# Editing an antibody against an ArsR family transcriptional regulator

The target is an ArsR family transcriptional regulator: MRIALIQDYDVLKCLGKMSNGEPTYYVRNLLSYTYKGIDTPSVLRKLKDMEKRGLVKRVRSDFFLNNISWTLK

The starting antibody Fv, numbered sequentially along each chain: VH: QVQLVQSGAEVKKPGASVKVSCKASGYTLTDNYMHWVRQAPGQGLEYMGWIMLDEGDTNYAQKFQGRVTMTRDTSISTVYMEVRRLRSDDTAVYYCATAKEEEHVWGQGTLVTVSS VL: DIVMTQSPSSLSASVGDRVTITCRASQNISNKLHWYQHEPGKAPKLLIYAASTLDGGVTSRFSGSGSGTDFTLTISTLQPEDFATYYCLQSLSSIATFGGGTKVDIK

Modelled complex:
């Protein structure tokens, strides 16, 4: 899946109700309802693009040794 | 299935350096952190720091600042941890660890012995 | 730097005993406290994360409680495979720290 196909507003919608942030793989799970065959690396690239543009930020997850997690900026 | 395979045991003299590798299989190293933990003989587990696999950013525990360097080569799914200016109290088993989703994966450990 | 004080440092127990291990953090760490089991020569094994959530596949003999600064790991009925060293770990700060460990030996 190319990151150009994943829309900002779909990602923001996934994160819009989450105050503590969610791991990249969970955002992928939510996006899979809209984007068939989406994979975690593609979602990570999209989230990093959105981070550079100031739309999202990284937070630590509840799991130690765990996944990069994201919330609205 | 994710596995982390570390390089073999090393014997070093004080003042030398050691570089331990940690190779992942069955997993792309781009969406997580790689952590390093060590255990000296008769001692508890000691957290050393992490490398962020996607951009290569690092953060080290204060005790290791200036002596430890972590790097990665995503083309071969491998992370490296180097300790410089080794001392006898650096003798330990060194572990790499990460997660894939909710599965926690640890390397098998690498014994580094520092002796004169 | 968050210091984790774990007690006891060791204990002797028999199969069937109830075992309680505690960890105290030098500052409030919310529920960012995890418990590991470690046997020499093996990688550490996660038992409980976020203070009280049992990791998948871990026997329900293990339980965790607490929040803030005081945390407890309980083994309800000690089994032969439970003789190991147990560590708490805080993950609130970017640099995690382990407690000093509790060695559980056979009596």

Nothing here was measured in a lab; every structure and outcome is a computed prediction.

## Trial 1: heavy-chain D54L+A99V and light-chain Y49F

Would these edits hurt how the antibody sticks to the target? Yes, they are predicted to hurt, so the starting design remains the parent sequence, the best so far.

Heavy-chain D54 in CDR-H2 forms salt bridges with target K48 and R58, which leucine cannot do. Heavy-chain A99 lies against target L65, and light-chain Y49 against target F63. The variant has no reliable pose, so the lost charge is only a suspect.

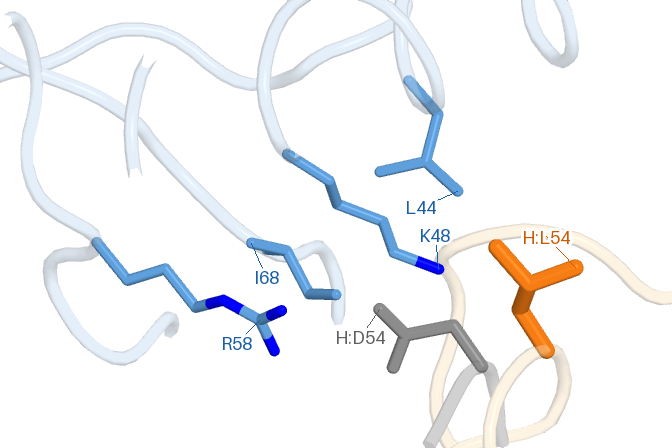
Heavy-chain D54L near target K48 and R58, with the old side chain gray, the new one orange and target residues blue. Here and below, any dashes link polar atoms that lie close in one sampled model; only those that persist from model to model count as bonds in the text.

## Trial 2: heavy-chain Y33W and light-chain K32Y+L89G

True or false: with these edits, the antibody binds less well than the parent sequence. True, it is predicted to bind less well.

Heavy-chain Y33 in CDR-H1 rests on target I68, light-chain K32 pairs with target D62, and light-chain L89 touches target F64. The edits enlarge a ring, remove a charge and strip away a hydrophobic side chain. Without a trustworthy pose, their effects cannot be separated.

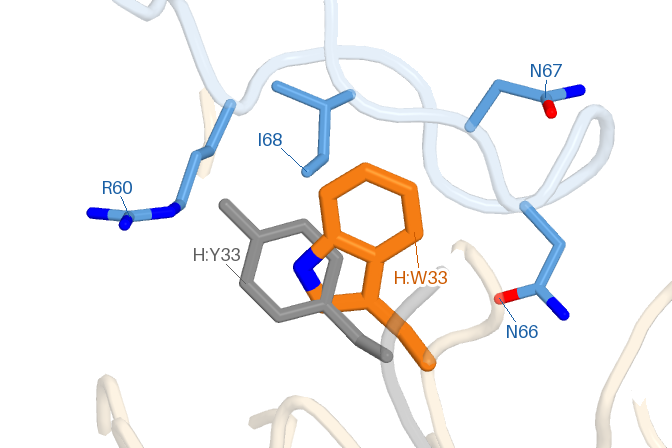
Heavy-chain Y33W beside target N66, N67 and I68.

## Trial 3: light-chain Y49R+S93G

Is binding gained or reduced with Y49R+S93G? Neither; predicted binding is about the same, and the parent sequence stays.

Arginine at framework position 49 still lies against target F63, suggesting that a long side chain can stand in for the ring. In CDR-L3, S93 only grazes target R60, while glycine makes a backbone hydrogen bond to it. Together they bring no net benefit.

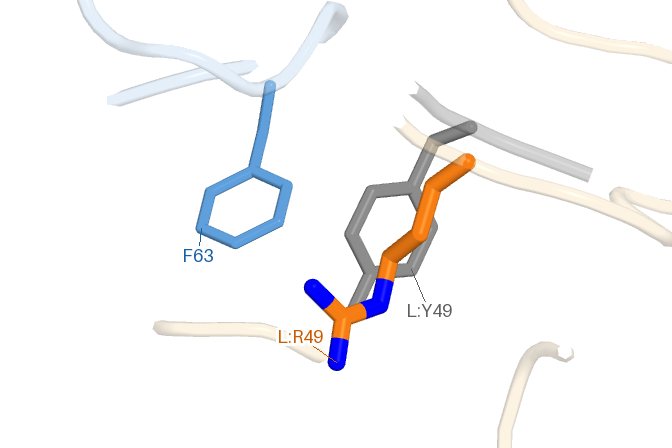
Light-chain Y49R beside target F63.

## Trial 4: heavy-chain E101D and light-chain Y49F+S94N

Would skipping this variant mean missing a better binder? No, predicted binding declines.

Heavy-chain E101 in CDR-H3 touches target Y25, forms a salt bridge with R28 and hydrogen-bonds to N67 through backbone. Aspartate keeps the charge but may fall short. Light-chain Y49F removes a hydroxyl near target F63, and light-chain S94 has no steady contact to lose. The new pose is too uncertain to locate the problem.

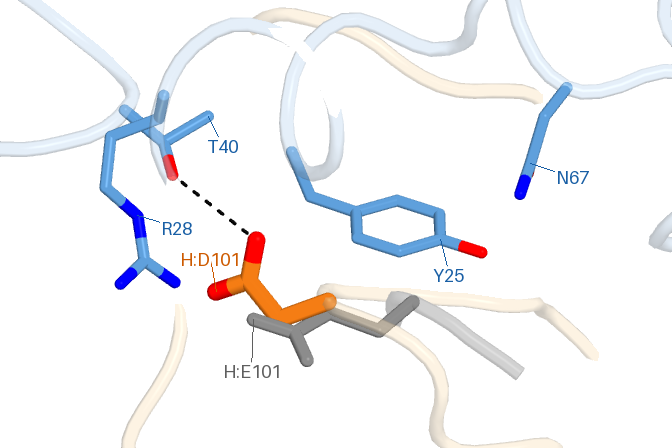
Heavy-chain E101D near target Y25, R28 and N67.

## Trial 5: heavy-chain E55D+E101M and light-chain L89Y

Would this combination weaken the antibody's hold? Yes, it is expected to.

Heavy-chain E55D shortens a side chain that pairs with target K48 and R58, and E101M removes the charge facing target R28. Light-chain L89Y puts a large ring where leucine meets target F64. Lost attraction and crowding are both plausible, but no dependable pose distinguishes them.

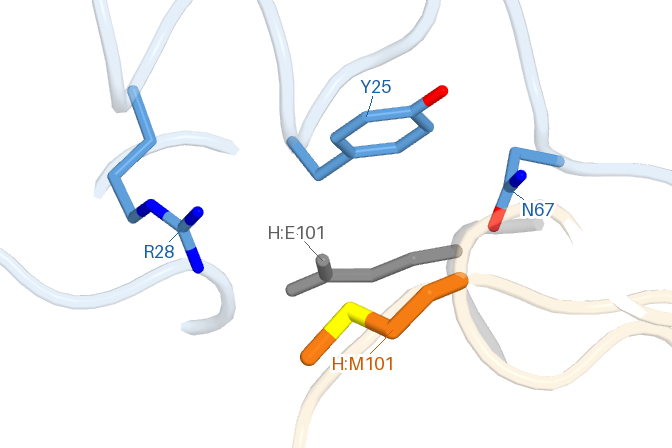
Heavy-chain E101M, laid onto the earlier design's pose, near target Y25, R28 and N67.

## Trial 6: heavy-chain T30S and light-chain L89F+S93A

True or false: this variant falls short of the parent sequence. True, its predicted binding is weaker, and its pose is unresolved.

Heavy-chain T30 only brushes target L44, as light-chain S93 does target R60. That leaves suspicion on light-chain L89F, which may crowd target F64, though the edit is not tested alone.

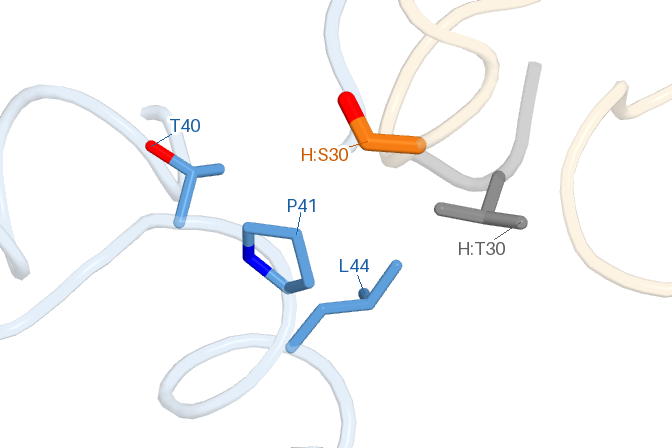
Heavy-chain T30S near target T40, P41 and L44.

## Trial 7: heavy-chain D31S+H104E

Is binding gained or reduced with D31S+H104E? Gained, in the prediction, and this becomes the parent sequence.

In CDR-H1, S31 keeps aspartate's contact with target T40 but loses L44. In CDR-H3, E104 settles against target F63 and L65, which histidine hardly reaches. New hydrogen bonds involving backbone link heavy-chain H35 to target L65, heavy-chain E101 to target N66, and light-chain K32 to target R60, while E101 loses its salt bridge to target R28. A closer fit to the target loop may explain the gain, but neither edit can be credited alone.

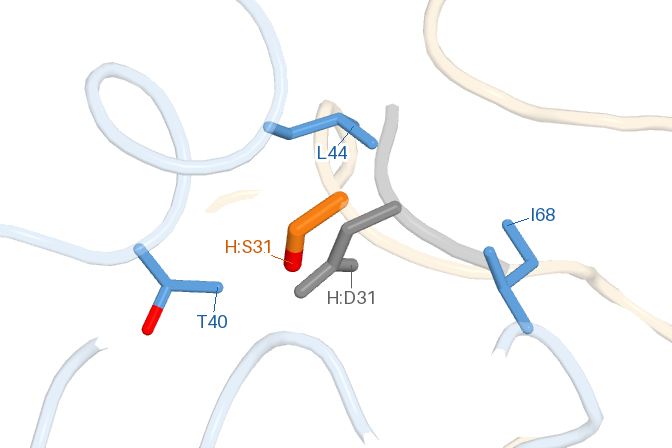
Heavy-chain D31S near target T40, L44 and I68.

## Trial 8: heavy-chain S31D+M52L+A99R and light-chain S93N

Would passing over these edits mean missing a better binder? Yes, predicted binding is far better, and all four enter the parent sequence.

The restored heavy-chain D31 now hydrogen-bonds to target T24 and N67, touches L44 and pairs backbone to backbone with I68. Heavy-chain L52 rests on target I68, which methionine only skims, and heavy-chain R99 reaches target F63 as well as L65. Light-chain N93 remains marginal beside target R60.

Heavy-chain Y33 also gains a backbone pairing with target N66 and packing against N66 and N67, although the new H35 and E101 bonds from trial 7 disappear. Since D31 does much more here than in the starting design, the combination probably reseats CDR-H1.

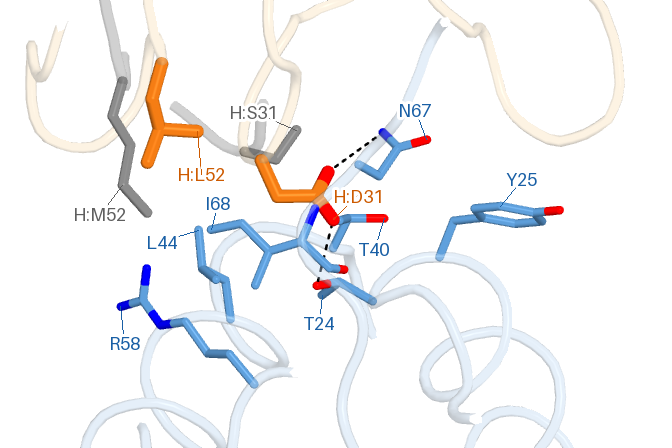
Heavy-chain S31D+M52L near target T24, L44, N67 and I68.

## Trial 9: heavy-chain Y33W+E55S+A97P and light-chain H34F

Would these substitutions hurt binding? Yes, they are predicted to hurt badly.

Heavy-chain W33 loses tyrosine's backbone pairing with target N66 and its close packing along N66 to I68. Heavy-chain S55 gives up the salt bridges to target K48 and R58, and D31 loses its hydrogen bond to target N67. Heavy-chain P97 still touches target L65, and light-chain F34 extends from target F64 to D62 and F63. The added packing apparently cannot make up for the losses.

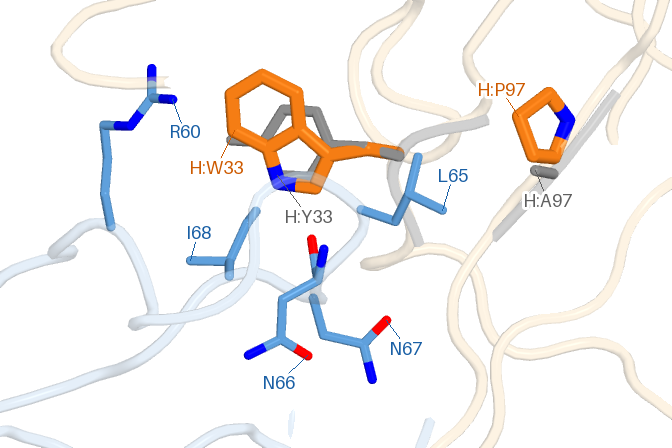
Heavy-chain Y33W+A97P near target L65, N66, N67 and I68.

## Trial 10: heavy-chain T30I+D31I+E55Y and light-chain S91N

True or false: these changes leave the antibody binding less well. True, predicted binding is far weaker, with no credible pose.

Isoleucine cannot make heavy-chain D31's side-chain hydrogen bonds to target T24 and N67, and tyrosine lacks heavy-chain E55's charge for target K48 and R58. Heavy-chain T30I adds bulk at target P41, as light-chain S91N does at target F64. The missing polar bonds are a likely, unproven cause.

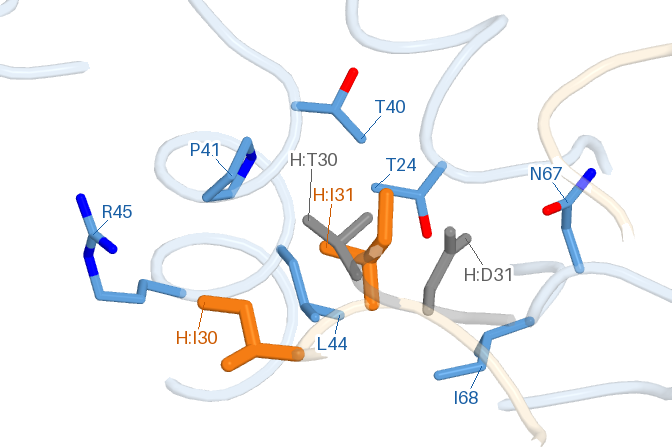
Heavy-chain D31I+T30I near target T24, P41, L44 and N67.

## Trial 11: heavy-chain D54E+T98I and light-chain L92F

Does this set gain or lose binding? It gains predicted binding, and all three edits join the parent sequence.

Heavy-chain E54 keeps aspartate's salt bridge to target K48 and contact with L44, and now packs against K48 too. Heavy-chain I98 and light-chain F92, like their predecessors, only graze target L65 and R60 respectively. Light-chain H34 gains contact with target F63. Glutamate's extra reach is a reasonable explanation, though it is not isolated.

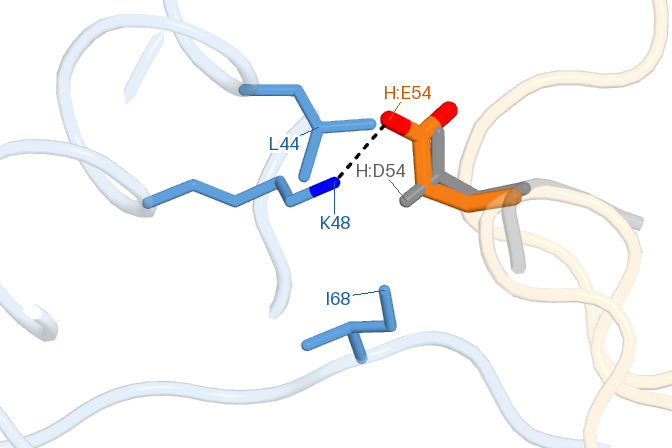
Heavy-chain D54E beside target L44 and K48.

## Trial 12: heavy-chain Y33D and light-chain F92Q+S94F

Would dropping this variant cost us a better binder? No, predicted binding falls sharply.

Heavy-chain D33 hydrogen-bonds to the backbone of target N66 and N67 but loses tyrosine's packing on N67 and I68. Nearby, heavy-chain D31 loses its bonds to those same two residues. Both light-chain positions stay at the fringe of target R60. The tyrosine ring may therefore help hold CDR-H1 in place.

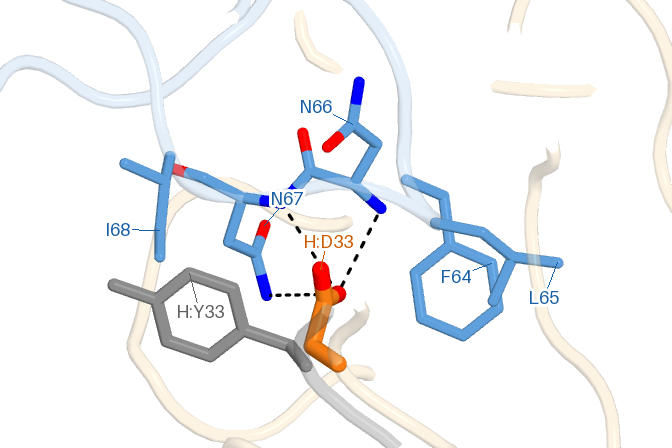
Heavy-chain Y33D beside target N66, N67 and I68.

## Trial 13: heavy-chain D31Y+H35S+L52H and light-chain Y49I

Would these edits loosen the antibody's grip? Yes, the predicted loss is large.

Heavy-chain D31Y replaces a compact hydrogen-bonding acid with a bulky ring. Heavy-chain H35S shrinks a residue that packs against target F64 and L65 and hydrogen-bonds to N66 and the F64 backbone. Heavy-chain L52H adds polarity at target I68, and light-chain Y49I removes the ring at target F63. With no reliable pose, any could be responsible.

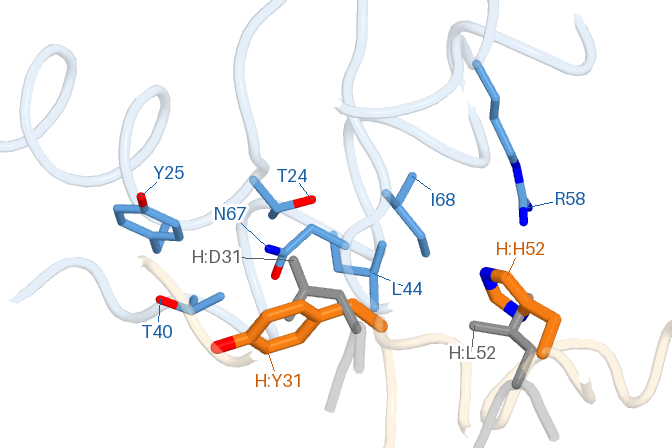
Heavy-chain D31Y+L52H near target T24, N67 and I68.

## Trial 14: heavy-chain Y33R and light-chain K32Y+L89F

True or false: this variant cannot match the parent sequence. True, it is predicted to bind much less well.

Heavy-chain Y33R removes the ring lying along target N66 to I68. Light-chain K32Y removes the charge paired with target D62, and L89F enlarges the neighbor of target F64. All three positions appear in earlier losses, and the uncertain pose singles out none.

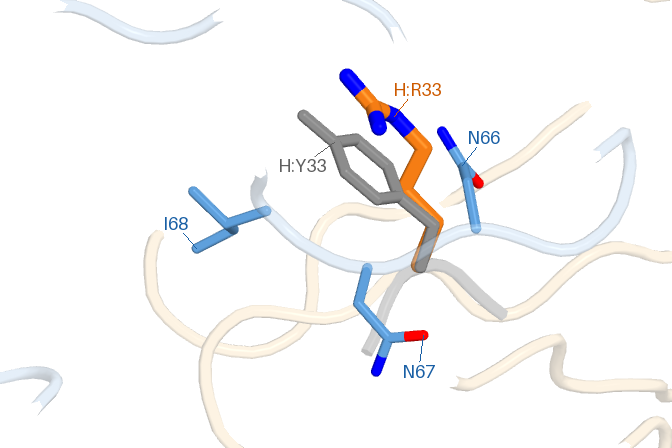
Heavy-chain Y33R, laid onto the earlier design's pose, beside target N66, N67 and I68.

## Trial 15: heavy-chain T30E and light-chain L89I

Is binding gained or reduced with T30E and L89I? Neither; the prediction is about level, so the parent sequence stays.

Heavy-chain E30 still touches target P41 and light-chain I89 still touches target F64, although light-chain S91 loses its backbone hydrogen bond to target R60. Glycine, tyrosine and phenylalanine at position 89 all accompany losses, so this spot seems to suit a medium aliphatic side chain.

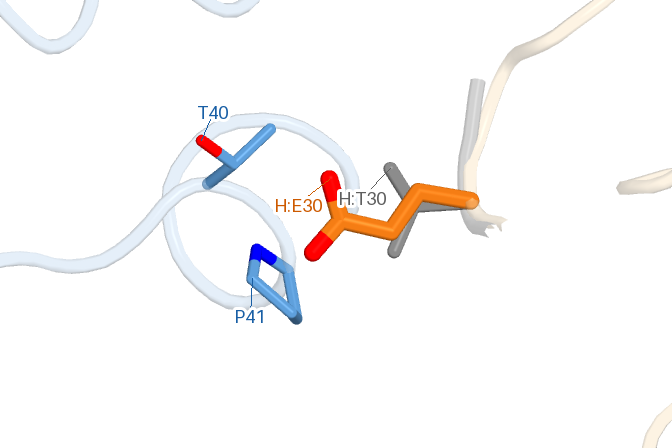
Heavy-chain T30E near target T40 and P41.

## Trial 16: heavy-chain R99L and light-chain F92S

Would leaving out R99L and F92S mean missing a better binder? No, predicted binding drops steeply.

Heavy-chain L99 keeps arginine's contacts with target F63 and L65 and adds N66. Light-chain S92 loses phenylalanine's faint touch on target R60. Elsewhere on the light chain, H34 loses target F63 and S91 loses its bond to target R60. That bond also vanishes without penalty in trial 15, so the contacts do not readily explain so large a drop.

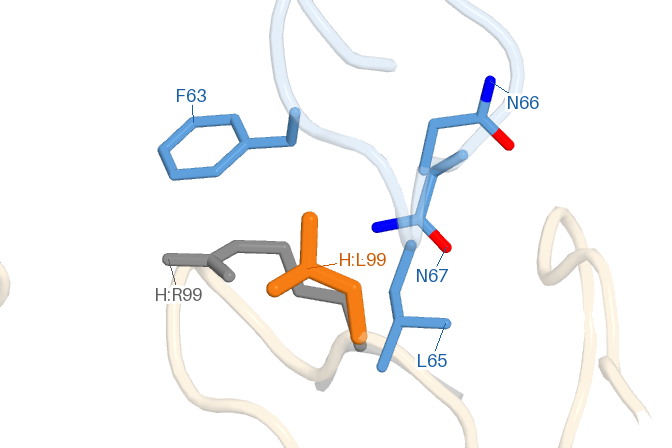
Heavy-chain R99L near target F63, L65 and N66.

## Trial 17: heavy-chain A97V and light-chain K32Y

Would A97V and K32Y hurt binding? Yes, they are expected to hurt greatly, and no convincing pose emerges.

Valine adds bulk where heavy-chain A97 meets target L65. Tyrosine in CDR-L1 cannot reproduce light-chain K32's salt bridge to target D62. Every variant carrying K32Y fares worse, which suggests the bridge matters, though other edits always accompany it.

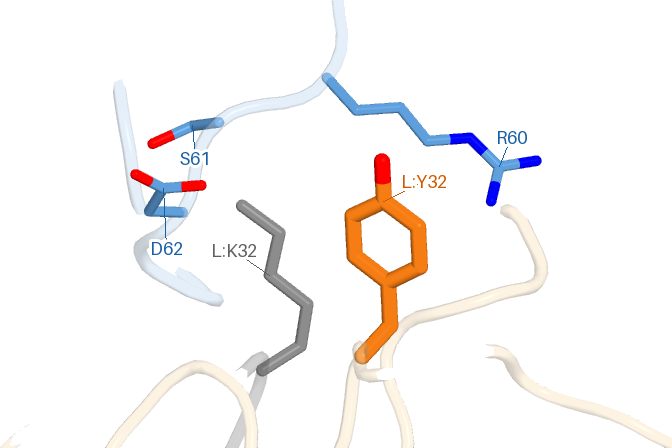
Light-chain K32Y near target R60, S61 and D62.

## Trial 18: heavy-chain E102V and light-chain Y49F+S94D

True or false: with these edits, the antibody no longer binds as well. True, predicted binding is far poorer.

Heavy-chain position 102 just skims target Y25 before and after, and light-chain F49 keeps tyrosine's contact with target F63. Light-chain D94 even forms a salt bridge with target R60, which serine hardly touches. These contacts do not explain the loss.

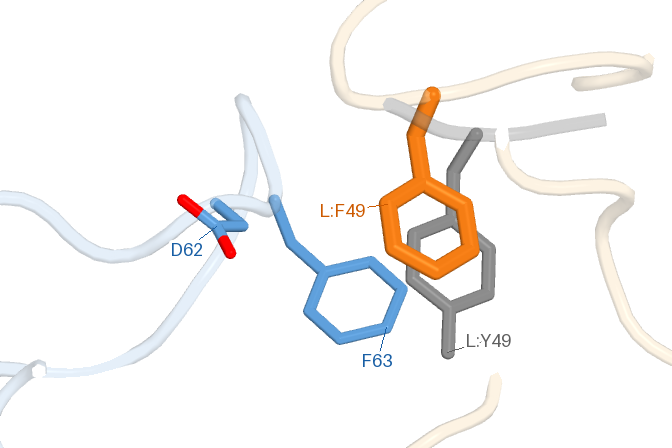
Light-chain Y49F beside target D62 and F63.

## The resulting design

The best design comes from trial 11, with a confidently modelled interface and far better predicted binding than the start. It carries heavy-chain M52L+D54E+T98I+A99R+H104E and light-chain L92F+S93N.

Its sequence is: VH: QVQLVQSGAEVKKPGASVKVSCKASGYTLTDNYMHWVRQAPGQGLEYMGWILLEEGDTNYAQKFQGRVTMTRDTSISTVYMEVRRLRSDDTAVYYCAIRKEEEEVWGQGTLVTVSS VL: DIVMTQSPSSLSASVGDRVTITCRASQNISNKLHWYQHEPGKAPKLLIYAASTLDGGVTSRFSGSGSGTDFTLTISTLQPEDFATYYCLQSFNSIATFGGGTKVDIK

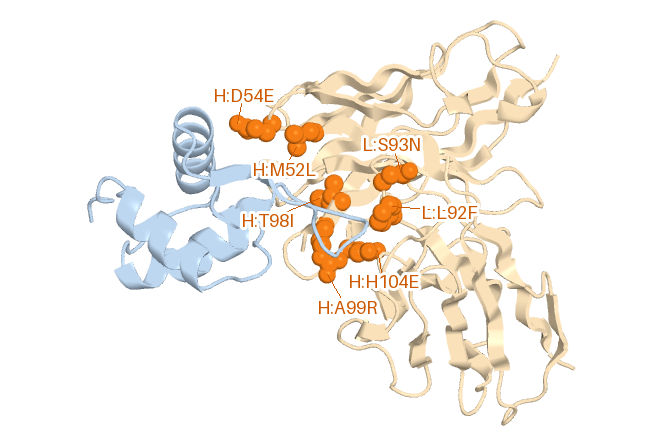
The final complex, with the target pale blue, the antibody pale orange and side chains that differ from the start as orange spheres.

## What this target wants

The predictions favor a close fit around the target loop from R60 to I68. Target F64 is enclosed by heavy-chain H35 and Y47 and light-chain H34, Y36, L89, S91 and A96. Target L65 meets heavy-chain H35, A97, R99, E104 and W106, while target F63 meets heavy-chain R99 and light-chain H34 and Y49. Leucine or isoleucine suits light-chain 89, and tyrosine or arginine suits light-chain 49.

Along target N66 to I68, the favored heavy-chain residues are aspartate at 31 for hydrogen bonds, tyrosine at 33 for packing and a hydrophobic leucine at 52. The favored charge pairs are heavy-chain E54 with target K48, heavy-chain E55 with target K48 and R58, and light-chain K32 with target D62.

The predictions argue against removing those charges, replacing heavy-chain Y33 or R99, or putting bulky residues at heavy-chain 31 or rings at light-chain 89. Because the edits come in groups, these preferences are inferences, and an added contact alone does not ensure better predicted binding.